The target, a peptidase inhibitor from Streptomyces: MARHRLTLAALGAALAVGSALSTGSGTAAAAPAGVQAAWDGCDVGDICVYTGANGTGSVCAWDGDDPDWTSGNIRCSWAESKNVVSIWNRGTGGAGTLRHVKFYKKANYQDYYGCAAQGFKGNTGPDAGSSLRSHKWVTSC

The starting antibody Fv: VH: QVQLVQSGAEVKKPGASVKVSCKASGYTFTYYVMHWVRQAPGQGLEWMGEISPENGGTNYNEKFKSRVTMTRDTSTSTVYMELSSLRSEDTAVYYCARNGPHGPTLLWGQGTTVTVSS VL: DIQMTQSPSSLSASVGDRVTITCRASQGIDDYLAWYQQKPGKAPKLLIYSAKKLQTGVPSRFSGSGSGTDFTFTISSLQPEDIATYYCQQQLSLPWTFGQGTKLEIK

The predicted pose of the binder on its target:
């Protein structure tokens, strides 16, 4: 795994202050093996995270909260070995519903990392991504 | 096994109110938005609104906003839809529906027939 | 509001026929579209979500296509148990809206 610092001009937002644009299709949860097309594997209504920029690499996807990506009903097979580099929030709820997603570096919603607003489709920042371990749907970032 | 079980049929007079219940089981009640959709006899499907069971927040179709109230009780995993000032055109089957486990697709209760007769 | 125009409103076909139903959105909805089957006296049943994805347990004769504003639902070889009314629905923005339905009958 190369740890290259990419200076991505203009995206501007780490997930901590992310903004959103959206489109795409989805996939089933749990540790999917490699994804070939950009933003593949993300169904409408899911929160999806990728190991590569711009929706490339391996994907994990959820339609609900996950207090620990490495255990439970849905396991993200690469969560312990690879960083999240891009994110797509395909949530469809209206204002005031659980439509945004907060991410955390530790299980059980500990060590807050940032929030993907509904519709966010983009990279986690100019640096290599972050190792994340839990997420929850929230009403506001 | 996800189940949405609704209250029984209702017969009401114009001007009255009706409150339909939808009890959820088989999943974590607070994780998923619940929707209400109605269908008048021989007609199509009409979305009435949604409720987040986590905090009780609602979004209503403007058509119904002045007459509809959606609530929930997390201790019984139940949502309610109340429609007031009933008219004969409110005669319909009322469905609750939850988003699917893989997206926003709706999984439906069995329906509750409400008849408003003048 | 996003209007969903479904076509035709009814159709009659024979067992084994290929059946096609279309749905048009009044503005772009990407792939935020579902197809439902409703049999008389029953709740609607999800067949297809994300415009093209077949719900688990749904026979492979059902399929969906399209993106943006124009969508197609297809039954590749009509079976007797497919008598139903079919609805498209958009879930991009509130209010969620449905097509008016297509009533499918067997000759």
């Amino acid at each position: 795994m190369a740890r290259h610092r990419l200076t991505l001009a203009a995206l501007g937002a780490a997930l901590a202050v992310g903004s959103a644009l959206s489109t795409g299709s989805g996939t089933a949860a749990a540790a999917p093996a490699g994804v070939q097309a950009a933003w593949d594997g993300c169904d409408v209504g899911d929160i999806c995270v990728y190991t590569g920029a711009n929706g490339t690499g391996s994907v994990c996807a959820w339609d609900g909260d996950d207090p620990d990506w490495t255990s439970g009903n849905i396991r993200c097979s690469w969560a312990e070995s690879k960083n999240v580099v891009s994110i797509w929030n395909r949530g469809t709820g209206g204002a005031g519903t659980l439509r945004h997603v907060k991410f955390y570096k530790k299980a059980n919603y500990q060590d807050y990392y940032g929030c993907a607003a509904q519709g966010f489709k983009g990279n986690t920042g100019p640096d290599a991504g972050s190792s994340l371990r839990s997420h929850k749907w929230v009403t506001s970032c | 096994q996800v189940q949405l079980v609704q209250s029984g049929a209702e017969v009401k007079k114009p001007g009255a109110s009706v409150k339909v219940s939808c009890k959820a089981s088989g999943y974590t009640f607070t994780y998923y938005v619940m929707h209400w959709v109605r269908q008048a006899p021989g007609q199509g499907l009409e979305w009435m609104g949604e409720i987040s069971p986590e905090n009780g927040g609602t979004n209503y179709n403007e058509k119904f906003k002045s007459r509809v109230t959606m609530t929930r009780d997390t201790s019984t995993s139940t949502v309610y839809m109340e429609l007031s000032s009933l008219r004969s055109e409110d005669t319909a089957v009322y469905y609750c529906a939850r988003n699917g486990p893989h997206g926003p697709t709706l999984l439906w209760g069995q329906g509750t027939t409400v008849t408003v007769s003048s | 509001d996003i209007q969903m125009t479904q076509s035709p409103s009814s159709l009659s076909a024979s067992v084994g026929d290929r059946v096609t139903i279309t749905c048009r959105a009044s503005q772009g909805i990407d792939d935020y579209l579902a197809w439902y089957q409703q049999k008389p006296g029953k709740a609607p049943k999800l067949l297809i979500y994300s415009a093209k994805k077949l719900q688990t347990g749904v026979p492979s004769r059902f399929s969906g296509s399209g993106s943006g504003t124009d969508f197609t639902f297809t039954i590749s070889s009509l079976q007797p148990e497919d008598i139903a009314t079919y609805y498209c629905q958009q879930q991009l923005s509130l209010p969620w809206t449905f097509g008016q339905g297509t009533k499918l009958e067997i000759k």

The site centres on the target's glycine-rich loop from R90 to L98, along with D43, V44 and G45. VH CDR-H2 hydrogen-bonds to the loop's backbone, while VH CDR-H3 and VL CDR-L1 meet at target V44 and T92. Binder residues carry the prefix VH or VL, and numbering is sequential along each chain. All structures and binding effects here come from computation, not measurement.

## Trial 1

How do VH Y32->K, S52->H, N55->L and P101->K look for binding? Very poor: predicted binding deteriorates sharply, so the starting design remains the parent. The variant cannot be placed reliably. Leucine cannot make VH N55's hydrogen bond to the target G96 backbone, one possible cause among these edits.

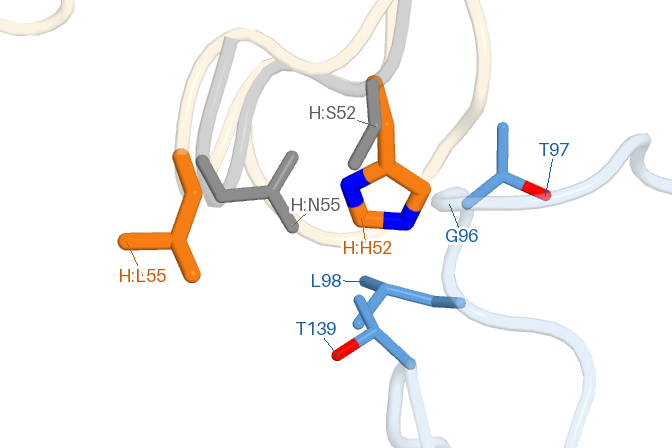
VH S52->H and N55->L, overlaid on the parent's pose near target G96, T97 and L98, with old side chains gray, new ones orange and target residues blue. These views use one predicted model apiece and draw its polar contacts as dashes; the discussion ignores those that don't recur across predictions.

## Trial 2

How do VH S52->N, G103->T and P104->F, with VL S93->E, affect the bound state? The modelled state is greatly destabilised, with no dependable pose. In the parent, VH P104 rests against target V44 and T92, and VH G103 grazes target V44, G45 and D63. Larger residues may crowd this spot, though no edit is isolated.

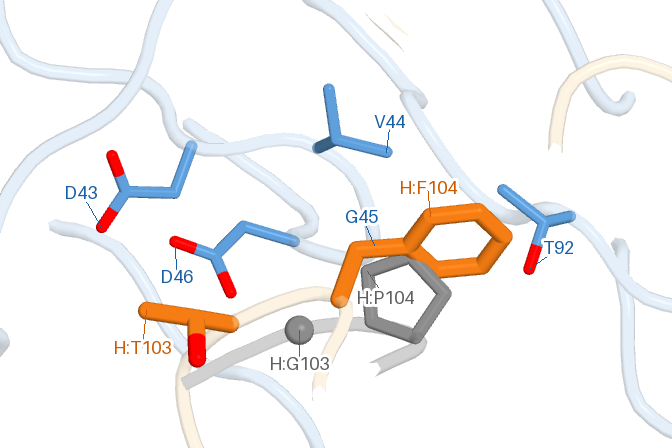
VH P104->F and G103->T, overlaid on the parent's pose near target V44, G45 and T92.

## Trial 3

In the model, do VH E50->S and VL Y32->W, S50->K and Q91->S tighten or loosen the complex? They loosen it greatly, leaving its geometry uncertain. The parent's VH E50 and VL S50 hydrogen-bond to the target backbone at G94 and V44 respectively, while VL Y32 lies against target V44, R90 and T92. Disturbing any of these could be costly.

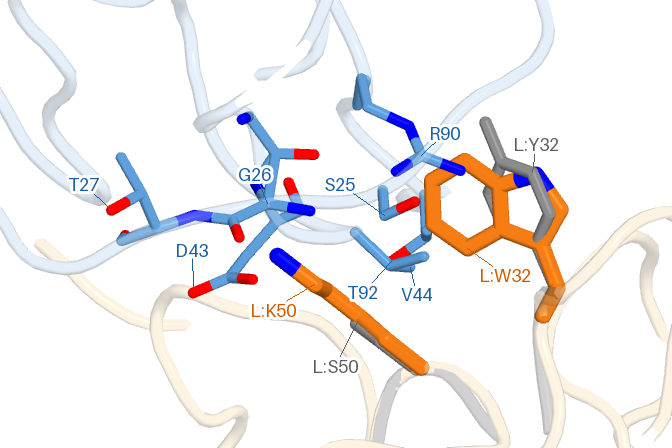
VL Y32->W and S50->K, overlaid on the parent's pose near target D43, V44, R90 and T92.

## Trial 4

What is the outlook for VH S52->Y, G57->A and G103->S, with VL Y49->L? Very promising: predicted binding improves greatly, and this becomes the parent.

VH Y52 reaches target L98 as well as T97, which the serine already touched. VH A57 gains contact with target G96, and VH S103 settles against target G45. VL L49 gives up the tyrosine's contact with target D43 and only brushes V44, while VL K53 comes near the like-charged target R5. The added VH packing plausibly outweighs these costs, but no single edit can take the credit.

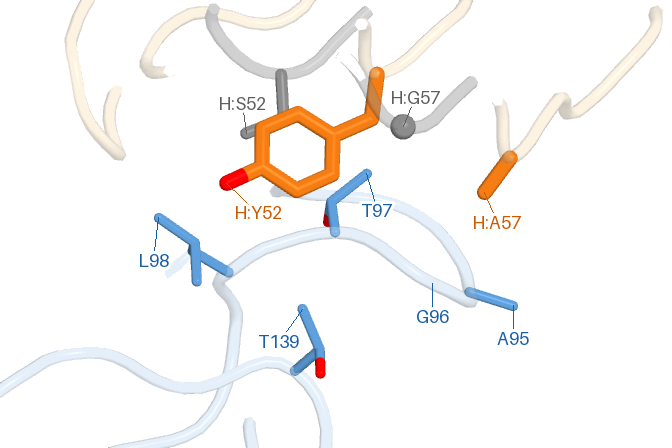
VH S52->Y and G57->A beside target G96, T97 and L98.

## Trial 5

What do VH Y52->N, A57->G and P104->V, with VL K53->R, do to the bound state? They strongly destabilise it in the model, and no trustworthy pose emerges. The VH edits remove the ring against target T97 and L98, the methyl against G96 and the proline against V44 and T92. Lost packing seems a likelier cause than the VL edit, which preserves the charge.

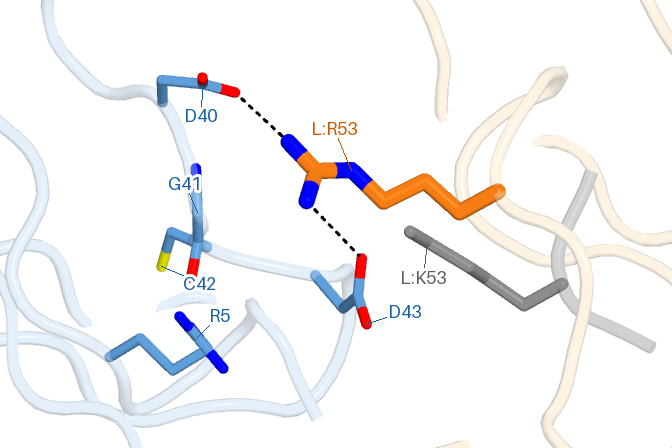
VL K53->R near target R5 and D43.

## Trial 6

Do VH A57->V and VL D31->G, Y32->F and L49->A tighten or loosen the computed complex? They loosen it severely, and its arrangement is unresolved. In the parent, target R90 forms a salt bridge with VL D31 and a hydrogen bond with VL Y32. Glycine lacks the carboxylate and phenylalanine the hydroxyl, so losing hold of that arginine may contribute.

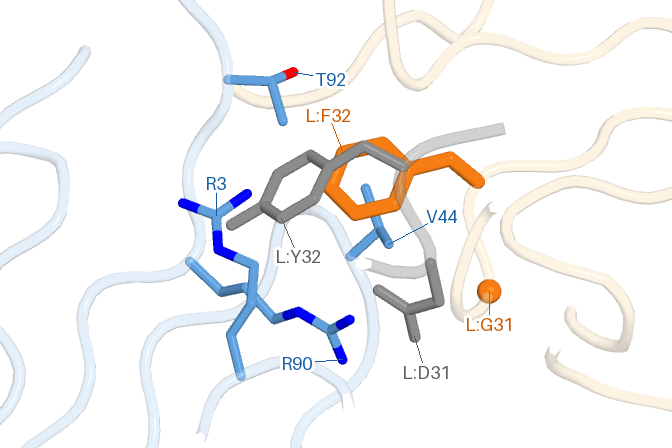
VL Y32->F and D31->G near target V44, R90 and T92.

## Trial 7

How does VH N59->I look for binding? Very poor: predicted binding falls steeply. The asparagine touches target G94 and hydrogen-bonds to the A95 backbone, whereas isoleucine makes no lasting contact. VH E50 also loses its bond to target G94, VH Y52 its contact with target L98, and VH A57 its contact with target G96. The amide appears to help align CDR-H2 with the loop.

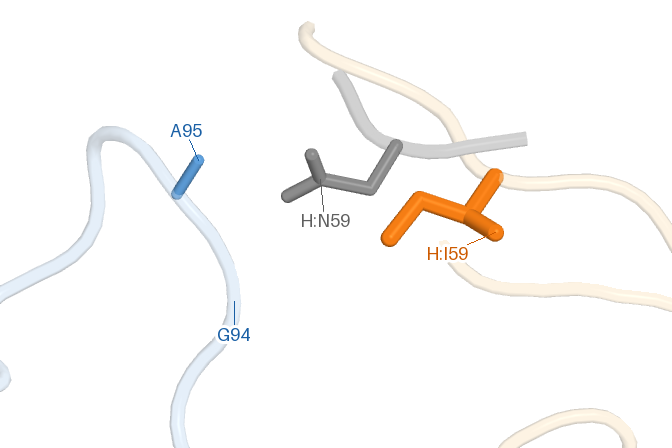
VH N59->I beside target G94 and A95.

## Trial 8

How would you characterise the impact of VL Y32->M on the bound state? It is strongly destabilised in the model, with no reliable placement. Flexible methionine offers neither a flat ring to lay against target V44, R90 and T92 nor a hydroxyl for R90. Either loss may matter.

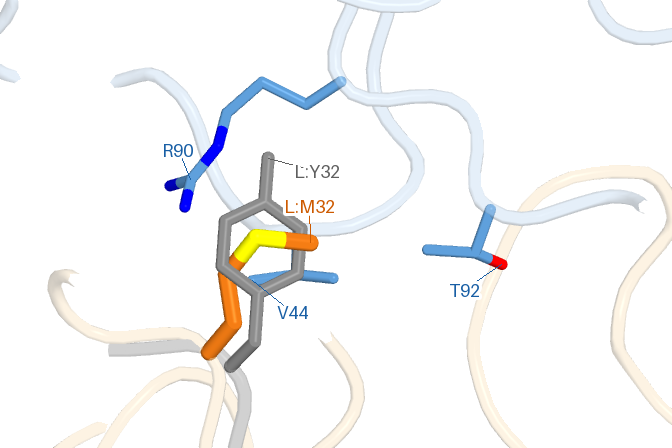
VL Y32->M beside target V44, R90 and T92.

## Trial 9

Is the modelled complex tighter or looser with VH Y52->F, N59->A, H102->G and S103->H? It is looser. VH F52 retains contact with target T97 and L98, but VH A59 loses the asparagine's hold on target G94 and A95. VH G102 bonds through its backbone to target T92 and L98, yet lacks the histidine's packing against L98 and W137. VH H103 meets target D63 instead of G45.

Elsewhere, VH P104 leaves target T92, while VH Y31 gains target D65 and VH P101 gains target L98. These gains apparently fall short of the losses.

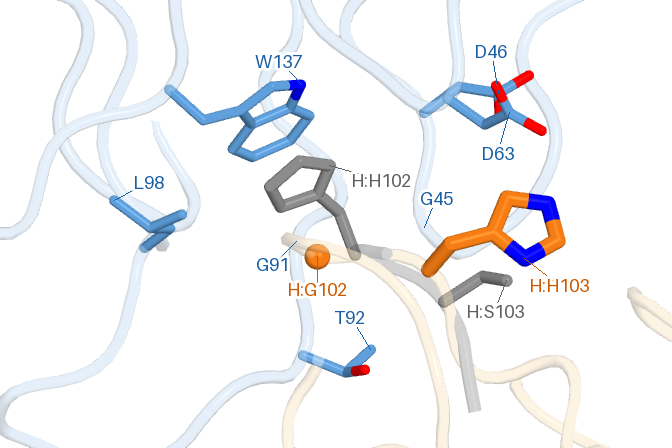
VH H102->G and S103->H among target G45, D63, T92, L98 and W137.

## Trial 10

What are the prospects for VL S50->F? Very poor: computed binding deteriorates heavily, and the pose is uncertain. The serine sits against target V44 and hydrogen-bonds to its backbone. A phenyl ring cannot make that bond and is probably too bulky for the space.

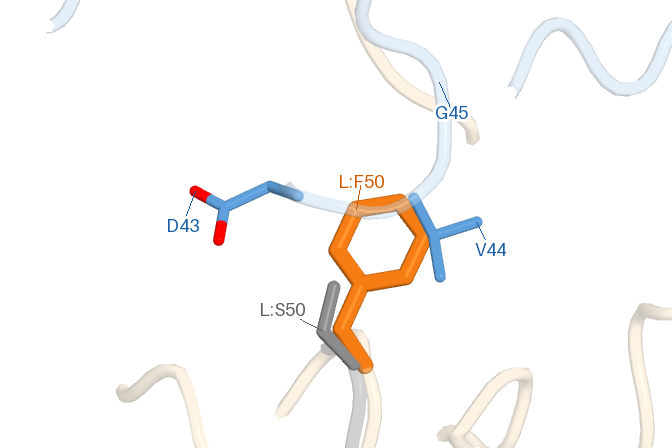
VL S50->F, overlaid on the parent's pose near target D43, V44 and G45.

## Trial 11

How does the bound state respond to VH Y52->N and P104->V, with VL L49->Y and Q91->N? It is predicted to be destabilised. VH N52 keeps target T97 and bonds to the G96 backbone but misses L98, and VH V104 loses the proline's contacts. VH H102 gains a bond to target D46 while leaving L98 and W137. VL Y49 regains target D43, and VL N91 only skims the surface. The new contacts seem not to replace the lost nonpolar packing.

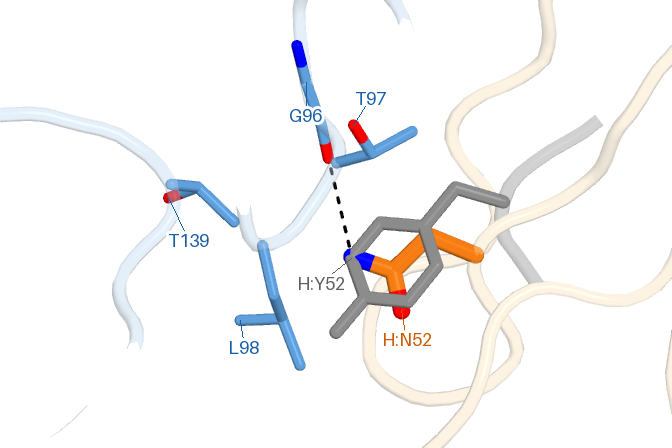
VH Y52->N beside target G96, T97 and L98.

## Trial 12

In the model, does VL Y32->E tighten or loosen the complex? It loosens it greatly, leaving no convincing pose. Glutamate might in principle pair with target R90, but it lacks the tyrosine's broad face against V44, R90 and T92. With the methionine result, this suggests that neither charge nor hydrophobicity alone is enough here.

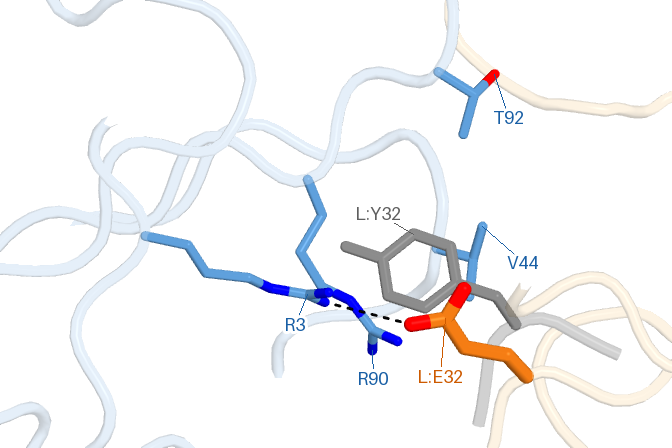
VL Y32->E beside target V44, R90 and T92.

## Trial 13

How do VH S103->T and P104->Q, with VL D31->Q and Q91->Y, look for binding? Very poor: predicted binding drops sharply, and the new contacts cannot be assigned. Neutral glutamine cannot keep VL D31's salt bridge to target R90, and the other edits add bulk near target G45, V44 and T92. These possible causes cannot be separated.

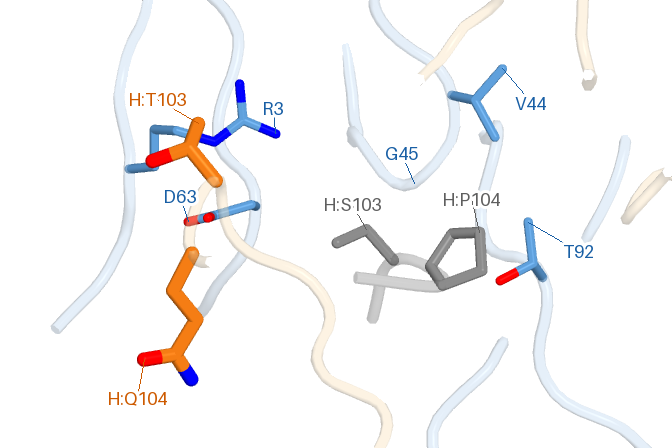
VH S103->T and P104->Q, overlaid on the parent's pose near target V44, G45 and T92.

## Trial 14

What is the impact of VH N55->Q on the bound state? The computed state is greatly destabilised, without a well-defined pose. Glutamine keeps the amide with which asparagine bonds to the target G96 backbone, but adds a methylene. That bond probably depends on precise reach.

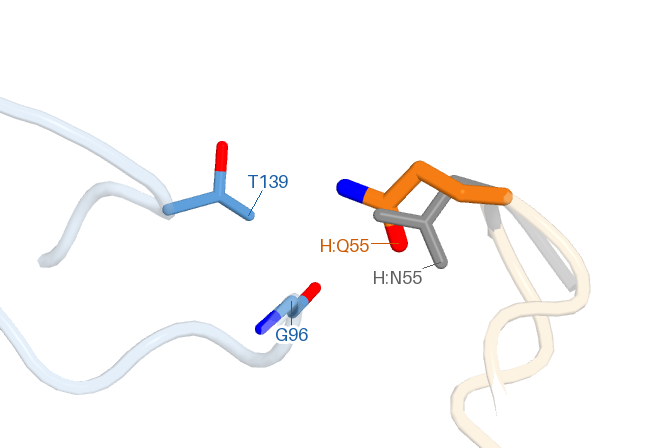
VH N55->Q, overlaid on the parent's pose near target G96 and T139.

## Trial 15

Does VH N99->S tighten or loosen the modelled complex? It tightens it greatly, and the variant becomes the parent. Neither residue makes steady contact with the target. VL S50 loses its bond to target V44, and VL K53 loses both its packing against target D43 and its proximity to R5. Less repulsion or a reshaped CDR-H3 might help, but the contacts do not clearly explain the gain.

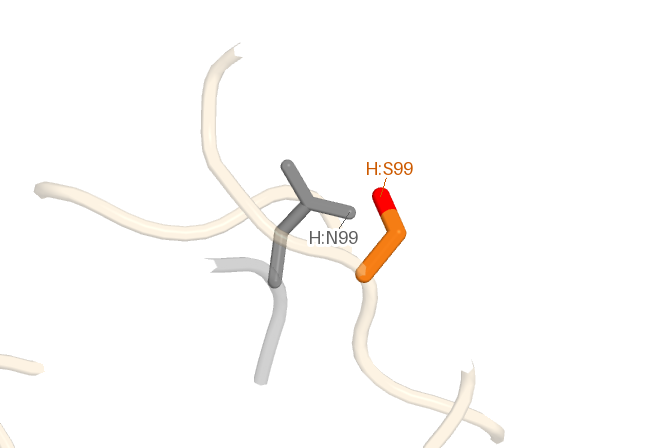
VH N99->S, with no target residue close enough to be drawn.

## Trial 16

What is the outlook for VH Y52->S, E54->L and A57->G, with VL Q91->D? Very poor: predicted binding is much weaker than the parent's. VH S52 only grazes target T97, and VH G57 loses target G96. VH L54 picks up target L98, while VL D91 stays at the margin. The result is consistent with VH Y52 and A57 being useful, though it isolates neither.

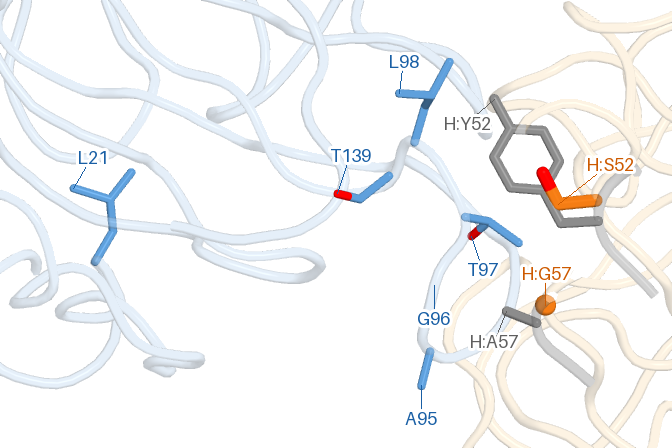
VH Y52->S and A57->G beside target G96, T97 and L98.

## What the target wants

The best design carries VH S52->Y, G57->A, N99->S and G103->S, with VL Y49->L. It has a confidently modelled interface and is predicted to bind far better than the start.

Its sequence: VH: QVQLVQSGAEVKKPGASVKVSCKASGYTFTYYVMHWVRQAPGQGLEWMGEIYPENGATNYNEKFKSRVTMTRDTSTSTVYMELSSLRSEDTAVYYCARSGPHSPTLLWGQGTTVTVSS VL: DIQMTQSPSSLSASVGDRVTITCRASQGIDDYLAWYQQKPGKAPKLLILSAKKLQTGVPSRFSGSGSGTDFTFTISSLQPEDIATYYCQQQLSLPWTFGQGTKLEIK

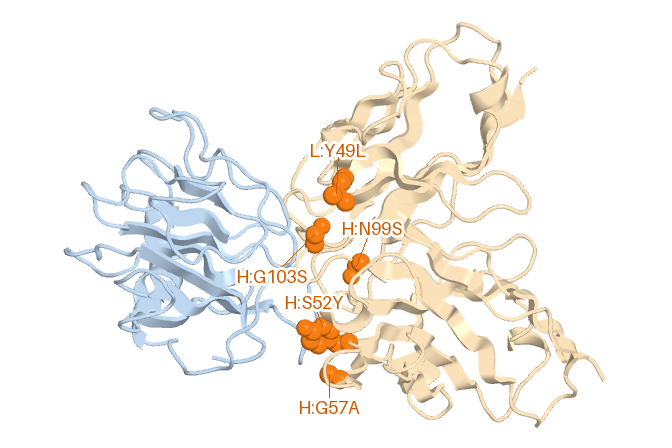
The whole final complex, with the target pale blue, the binder pale orange and side chains that differ from the start as orange spheres.

Along the target's G94 to G96 backbone, the predictions favor polar side chains of the proper reach: VH E50, N55 and N59, with single edits supporting both asparagines. Beside them, they favor an aromatic ring at VH 52 over target T97 and L98, and alanine at VH 57, although that evidence comes from combined edits.

In CDR-H3, the favored arrangement sets VH H102 against target L98 and W137, and VH P104 against target V44 and T92. Serine is preferred to asparagine at VH 99, despite making no steady contact.

Around target R90, the predictions favor tyrosine at VL 32 and, less certainly, an acid at VL 31. In the final model, VL D30 also touches target W88, and VL K53 forms a salt bridge with target D43. The changes to avoid are bulk at VL 50, a flexible chain in place of VL Y32, longer or nonpolar replacements for VH N55 and N59, and combinations that strip packing from target L98.